# A minibinder interface on a cyanobacterial chemotaxis protein

The target was a chemotaxis signal transduction protein from Cyanobacteriota. Its binding site consisted mainly of strands, with adjoining loops and a short helical stretch, and offered both nonpolar and charged side chains. Binding was never measured, and every structure and outcome described here came from computational prediction.

The target sequence was: MDTPTAETGKFIIFDVADYWFLLPVTAILRIVNCPPATQGGTVGIGLVQLGSHTIRLVNLYQEVGHVSAPDYAPFLVVVRNPQKELWGIALEQPPDLIELPLTIFKPVALETPFDHKTNWISHMAIVSEKESDRTLLLLDVHAVFQHSIGQPLSA

The starting binder, an 86-residue minibinder, was: SLRRKYRWLIKYNLGKARRLRRALKAGNVEEYRRKSEKMLQFFKDFDLDEEDEDDDDEEDFGDELTDEELEEFKRLLREMEELLNQ

A model of the two together, with the target as the first chain:
Amino acid sequence: MDTPTAETGKFIIFDVADYWFLLPVTAILRIVNCPPATQGGTVGIGLVQLGSHTIRLVNLYQEVGHVSAPDYAPFLVVVRNPQKELWGIALEQPPDLIELPLTIFKPVALETPFDHKTNWISHMAIVSEKESDRTLLLLDVHAVFQHSIGQPLSA
Amino acid sequence: SLRRKYRWLIKYNLGKARRLRRALKAGNVEEYRRKSEKMLQFFKDFDLDEEDEDDDDEEDFGDELTDEELEEFKRLLREMEELLNQ
Repeated sequence: MDTPTAETGKFIIFDVADYWFLLPVTAILRIVNCPPATQGGTVGIGLVQLGSHTIRLVNLYQEVGHVSAPDYAPFLVVVRNPQKELWGIALEQPPDLIELPLTIFKPVALETPFDHKTNWISHMAIVSEKESDRTLLLLDVHAVFQHSIGQPLSA
Repeated sequence: SLRRKYRWLIKYNLGKARRLRRALKAGNVEEYRRKSEKMLQFFKDFDLDEEDEDDDDEEDFGDELTDEELEEFKRLLREMEELLNQ
């Protein structure tokens, strides 16, 4: 029996369209305040100018609920993908920090709560909080920060 | 280096640690204990004393963690640890 000897991972946890997502802290370059919309914080068009950097935004709203992304969101999680490109997730609330046992994560070969297939979530976990269960969705860092989020490979 | 790779995380939590110290001084001991335990557990595996070596692959956003800020964060964590163990 593989006894959990307290191996854990450290993540940010955040809410998008009533779904809870996790991203490993190791994947994150920065968490910053998004510039005002008039000064490069053009979240609604999927691009944010942060100083000399242009940050492409992942549109999780469209993927999880067919809901338009907000025109502005005050917090920006910045990630550099394996190709050294800067990507971001714009959030309405600052993400929280959470540490979780790695043994609770199950590969997404199990169905996600979405109506369609997705390749940008690698694992799921269910945690119990008081009177209800909460489903946590672990973003696949290698799939989610690219130009065609949510599309099947070679589909 | 963990310090260079995770400087954003330290800065993100420095403000929280400062607020926790103020809460303790204001008598909010329950809030301090609960949140300090969480923060200490989160940073348990980080070696904040490790000196950084050059790493020319890091992106620079002009928001560097100063030595003073790092030392302050380390002091706040030690204070939490001592008070929680009394």

In the starting model, the binder's first helix laid Trp8 against target Val25 and Ile28 through Ile31, while Tyr12 hydrogen-bonded to the backbone of target Pro95. Binder Phe42, Asp45 and Phe46 gathered around target Lys10, and an acidic binder loop placed Phe61 and Asp63 against target Arg30. Each step introduced two binder mutations into the parent sequence, meaning the best design up to that point.

## The helices facing target Leu97 and Lys10

With Leu9Gln and Glu58Gln, the binder likely ranked far below the parent sequence. Leu9, in the first helix, had rested on target Leu97, whereas the loop residue Glu58 only grazed target Arg80. The variant could not be placed reliably on the target. A polar amide would be a poor partner for leucine, making position 9 the more plausible cause, although its effect was not isolated.

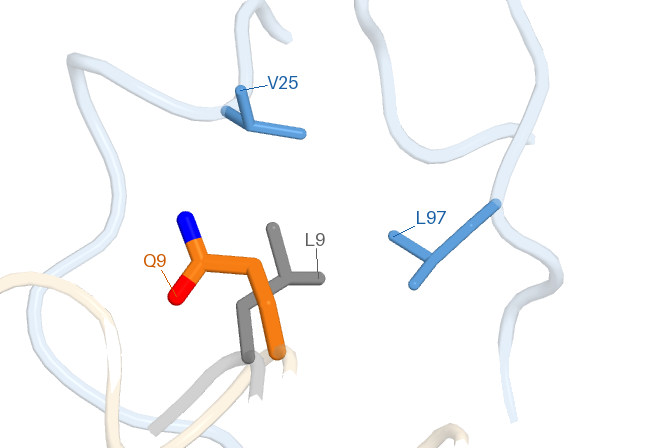
Leu9Gln is shown with the old side chain in gray, the new one in orange, and target Val25 and Leu97 in blue. Each close-up shows one of several predicted models, with close polar atoms joined by dashes; some don't hold up in repeat predictions, and the text doesn't count them.

Arg7Tyr and Phe42Asp were expected to weaken the complex. Arg7, in the first helix, had lain near the like charge of target Arg30. Phe42, in the second, had packed against target Lys10 and Leu97 and hydrogen-bonded to that lysine through its backbone. No dependable binding geometry emerged, but exchanging the ring for a small carboxylate may have cost more than any relief of repulsion returned.

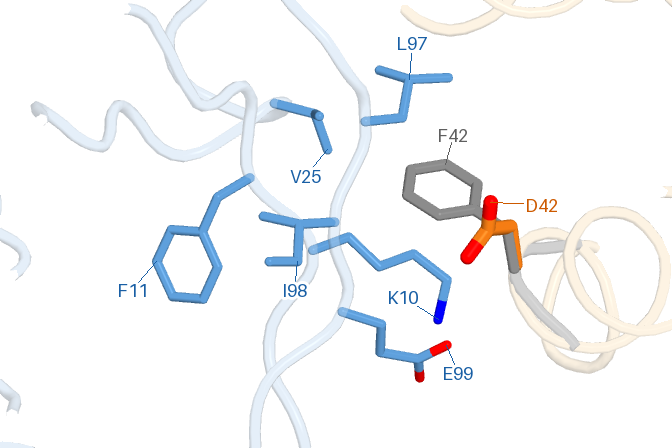
Phe42Asp is overlaid on the earlier design's pose, near target Lys10, Leu97 and Ile98.

Lys38Glu and Gln41Met made no appreciable difference to predicted binding. Both lay in the second helix, where position 38 had no lasting target contact with either charge, and position 41 only brushed target Lys10 and Glu99 before and after. Neither mutation was kept.

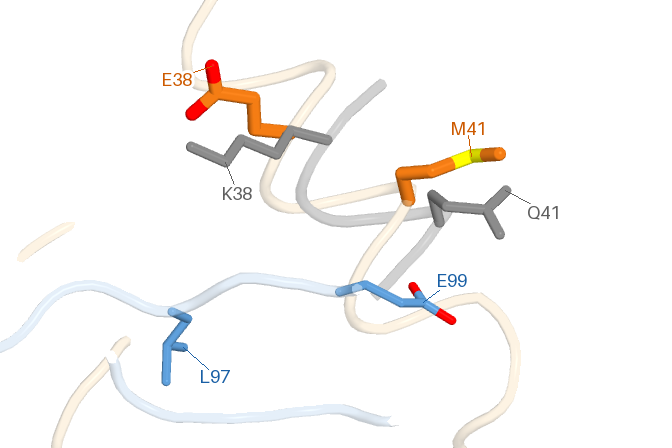
Gln41Met and Lys38Glu appear with target Leu97 and Glu99.

Where Asn13His and Phe43Arg were made, predicted affinity slipped. Asn13, in the first helix, had scarcely reached target Leu97, and Phe43, in the second, had no consistent target partner. The variant's placement was uncertain, and these sparse contacts did not explain the loss.

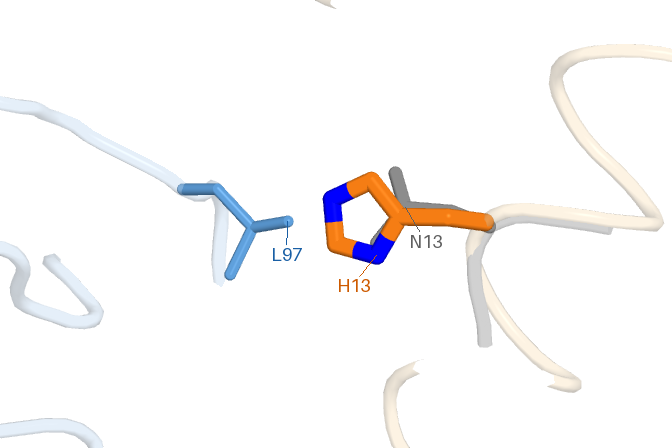
Asn13His is superimposed on the earlier design's pose beside target Leu97.

Under Asn13Leu and Phe42Trp, the modelled interface became weaker. The light contact of Asn13 with target Leu97 and the packing of Phe42 against target Lys10 and Leu97 gave way to a poorly defined complex. Tryptophan preserved aromatic character but may have been too large for the space, and the leucine could also have contributed.

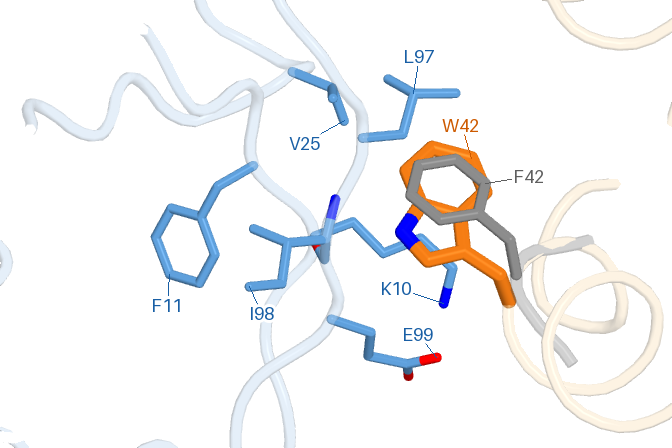
Phe42Trp is shown among target Lys10, Phe11, Leu97 and Ile98.

With Lys38Phe and Asp45Ile, the binder likely fell far below the parent sequence. Lys38 had not engaged the target steadily, but Asp45, in the loop after the second helix, had formed a salt bridge with target Lys10 despite lying near target Glu99. Isoleucine could not supply that charge pairing, a reasonable explanation for the loss, though the variant yielded no trustworthy pose to confirm it.

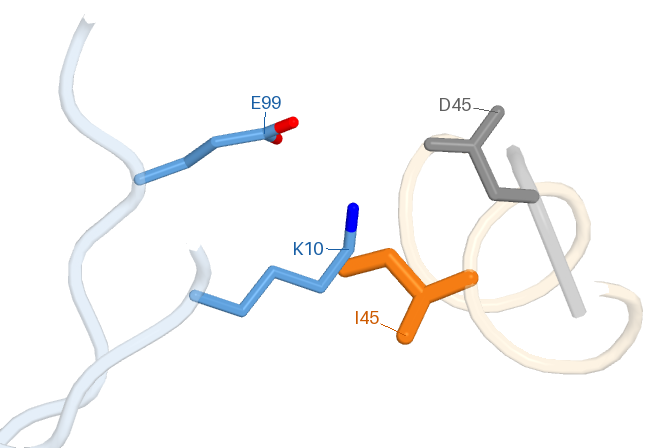
Asp45Ile is laid onto the earlier design's pose with target Lys10 and Glu99.

## The loops near target Arg80 and the flanks of the helices

Tyr6Arg and Glu59Arg were expected to leave the strength of the complex unchanged. Tyr6 had lain against target Val25 and Thr26, while Glu59 had touched target Leu29, hydrogen-bonded to His53 and formed a salt bridge with Arg80. Neither arginine found a steady partner, and binder Trp8 lost its contact with target Leu29. Binder Arg7 also ceased to lie near target Arg30, so reduced repulsion may have compensated, or these loop contacts may have been worth little.

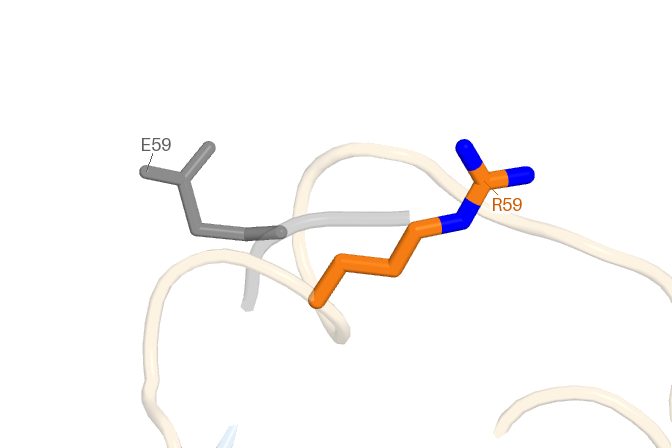
Glu59Arg is shown with the old binder laid onto the new pose and no target residue near enough to draw.

Ile10Val and Lys38Arg were predicted to improve binding, and both were carried into the new parent sequence. One shortened a nonpolar side chain in the first helix, and the other retained a positive charge in the second. Neither position held a steady target contact before or after, and binder Asp63 lost its packing against target Arg30. The contacts therefore left the gain unexplained.

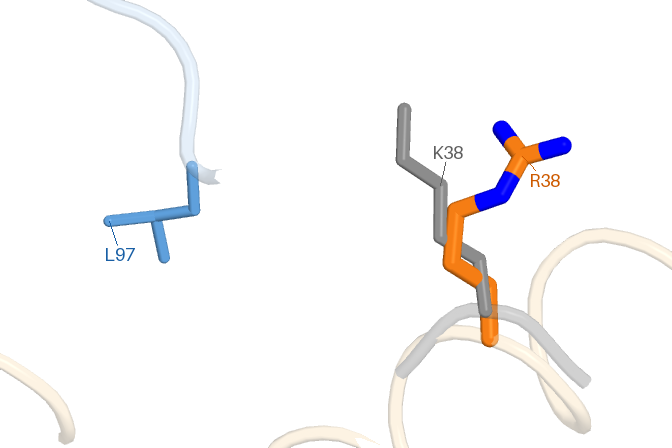
Lys38Arg is shown with target Leu97.

Where Phe42Tyr and Glu58Ile were introduced, computed affinity declined. Tyr42 retained contact with target Lys10 and Leu97, reached Ile98, and made hydrogen bonds to Lys10 and the backbone of target Phe11. Ile58 replaced a glancing contact with packing against target Leu29, His53 and Arg80 and a backbone hydrogen bond to Arg30. Binder Asp56 and Asp60 also engaged target Arg80 and Ser52, respectively. The added contacts did not account for a loss, though the cost of partly burying a hydroxyl was one possible cause.

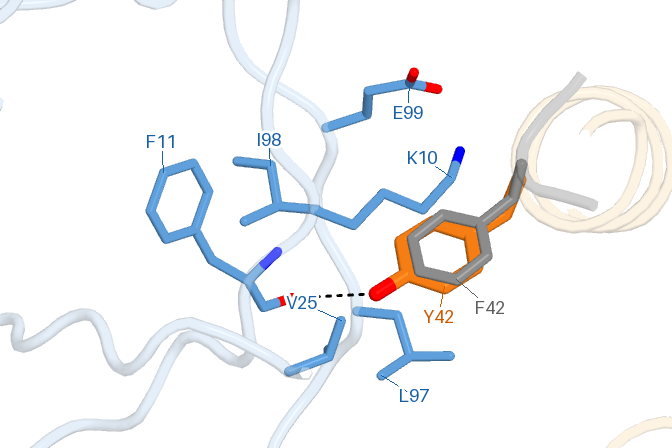
Phe42Tyr appears among target Lys10, Phe11, Leu97 and Ile98.

Under Lys5Arg and Asn28Tyr, the predicted interface became neither stronger nor weaker. Loop position 5 exchanged contact with target Thr26 for contact with the like-charged target Arg80, which also gained a possibly offsetting salt bridge to binder Asp57. Position 28, in another loop, had no regular target contact in either form.

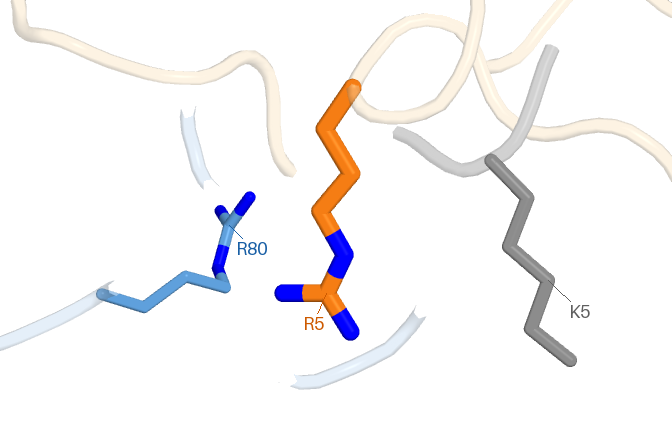
Lys5Arg is shown beside target Arg80, with the old binder overlaid on the new pose.

With Asn13Ala and Glu59Phe, the binder likely ranked above the parent sequence, which it replaced. Ala13 barely reached target Leu97, like the asparagine before it, while position 59 traded packing against target His53 for a faint contact with Arg30. Binder Tyr12, however, now packed against target Leu97. Small, helix-favoring alanine may have helped its neighbor settle, consistent with the poorer variants bearing histidine or leucine here, but neither mutation could be credited alone.

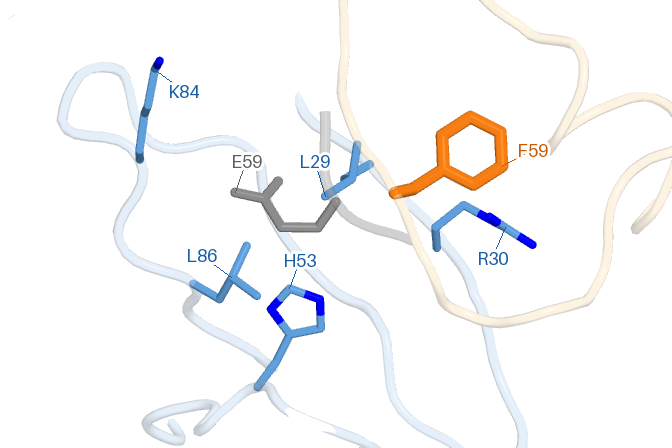
Glu59Phe is shown with target Leu29, Arg30, His53, Lys84 and Leu86.

## The first helix along the target backbone

Trp8Tyr and Lys16Arg were expected to leave the complex about as stable as before. The smaller Tyr8 kept packing only against target Ile28 and Arg30, and its hydrogen bond went to the backbone of Val25 instead of Ile28. Lys16 had bonded to the backbone of target Pro95 and paired with Asp96, whereas Arg16 leaned on Pro94. Binder Leu9 also lost target Leu97. In possible compensation, binder Arg38 engaged target Asp96 and Ile98, and binder Phe42 reached target Val25.

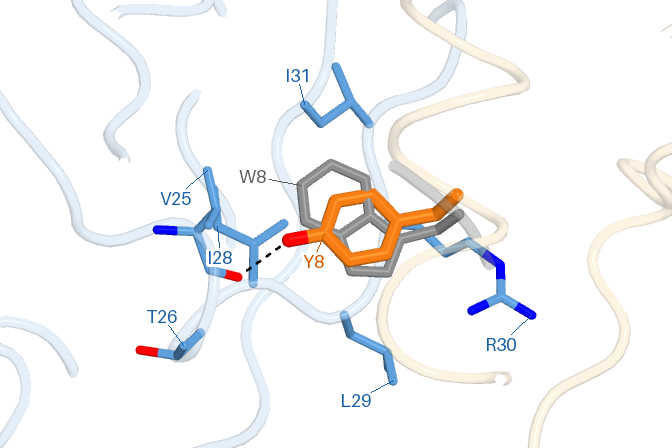
Trp8Tyr is shown against target Val25, Thr26 and Ile28 through Ile31.

Lys16Gln and Asp67Pro were predicted to have no net effect on binding. Neutral Gln16 gave up the lysine's hydrogen bond and salt bridge and only skimmed target Pro94 through Asp96, while position 67, in the third helix, remained unengaged. Binder Trp8 lost part of its packing and its hydrogen bond. New contacts, including a salt bridge from binder Lys35 to target Asp96, may have balanced these losses.

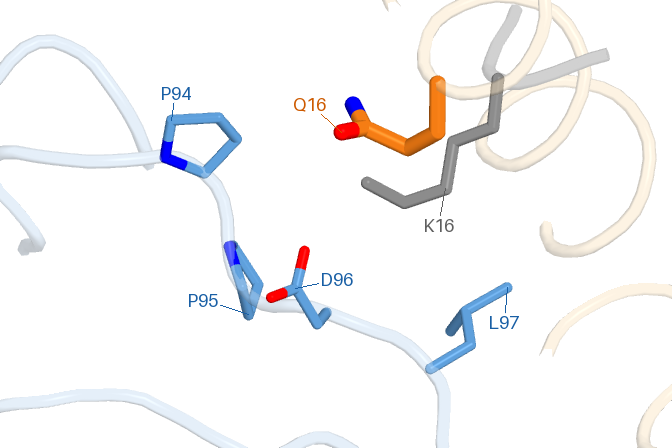
Lys16Gln appears beside target Pro94, Pro95, Asp96 and Leu97.

## The acidic loop and the contacts at target Arg30 and Pro95

Where Asp57Asn and Asp60Pro were made, predicted affinity was preserved. Position 57 still lacked a steady partner, and position 60 still just touched target His53. Binder Glu58 gained a salt bridge with target Arg80, while binder Asp63 lost its bridge to target Arg30 and binder Phe61 left target Leu29. The loop apparently tolerated both fewer charges and rearranged pairings.

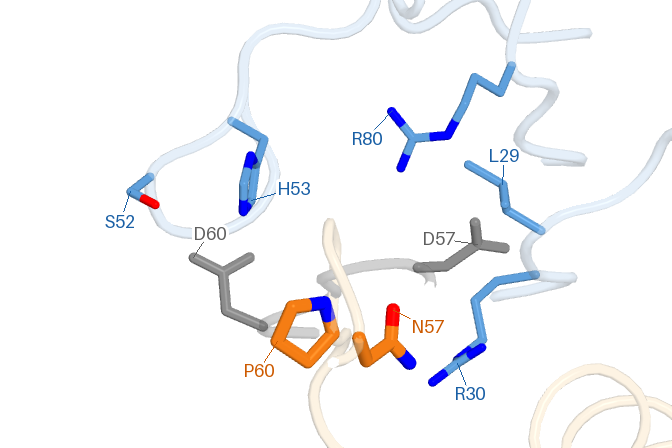
Asp60Pro and Asp57Asn are shown with target Leu29, Arg30, Ser52, His53 and Arg80.

Under Phe59Asn and Asp63Tyr, the computed interface grew neither stronger nor weaker. Position 59 lost its faint contact with target Arg30, and Tyr63 packed against that arginine in place of a salt bridge and backbone hydrogen bond. An aromatic ring could plausibly substitute for a carboxylate beside a guanidinium group. The result also suggested that Phe59 was dispensable.

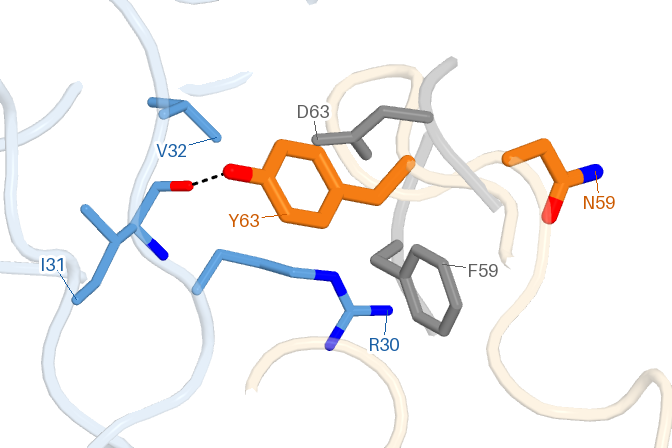
Phe59Asn and Asp63Tyr appear with target Arg30, Ile31 and Val32, the old binder being laid onto the new pose.

With Tyr12Met and Asp60Ile, the binder likely ranked below the parent sequence. Met12 kept the packing against target Ile31, Pro95 and Leu97 but had no hydroxyl to bond to the Pro95 backbone. Ile60 lost a marginal contact with target His53. Binder Trp8 also lost its hydrogen bond, and both it and Phe61 left target Leu29. Since proline had been tolerated at position 60, removal of the tyrosine seemed the likelier cause.

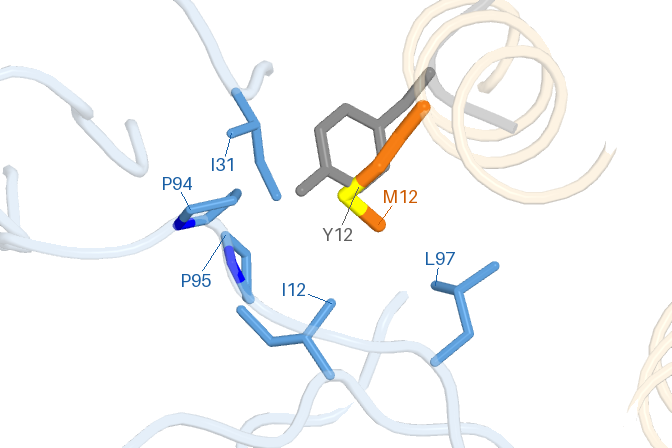
Tyr12Met is shown among target Ile12, Ile31, Pro94, Pro95 and Leu97.

## The interface as a whole

The best design carried Ile10Val, Asn13Ala, Lys38Arg and Glu59Phe. It was predicted to bind far better than the starting binder, and its interface was modelled with confidence.

Its sequence was: SLRRKYRWLVKYALGKARRLRRALKAGNVEEYRRKSERMLQFFKDFDLDEEDEDDDDEFDFGDELTDEELEEFKRLLREMEELLNQ

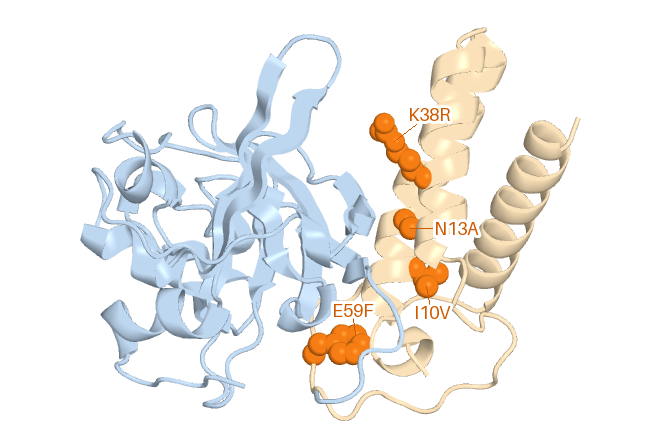
The final complex is shown with the target in pale blue, the binder in pale orange, and side chains differing from the start as orange spheres.

The predictions favored a nonpolar center bordered by polar contacts. Binder Leu9, Tyr12, Phe42 and Phe43 surrounded target Leu97, and binder Trp8 and Tyr12 combined aromatic packing with hydrogen bonds to the target backbone. Binder Asp45 supplied a negative charge for target Lys10, with binder Phe46 alongside, while binder Phe61 covered target Leu29, Arg30, Leu50 and His53. Valine at binder position 10 with arginine at 38, and alanine at 13 with phenylalanine at 59, were favored as pairs. Position 8 accepted tyrosine, and positions 16, 59 and 63 accepted changes of chemistry.

Because mutations always came in pairs, what to avoid remained an inference. The predictions argued against a polar residue at binder position 9, loss of the tyrosine at 12, larger side chains at 13, arginine at 43 and loss of the carboxylate at 45. At position 42, they favored designs with phenylalanine over those with aspartate, tryptophan or even tyrosine.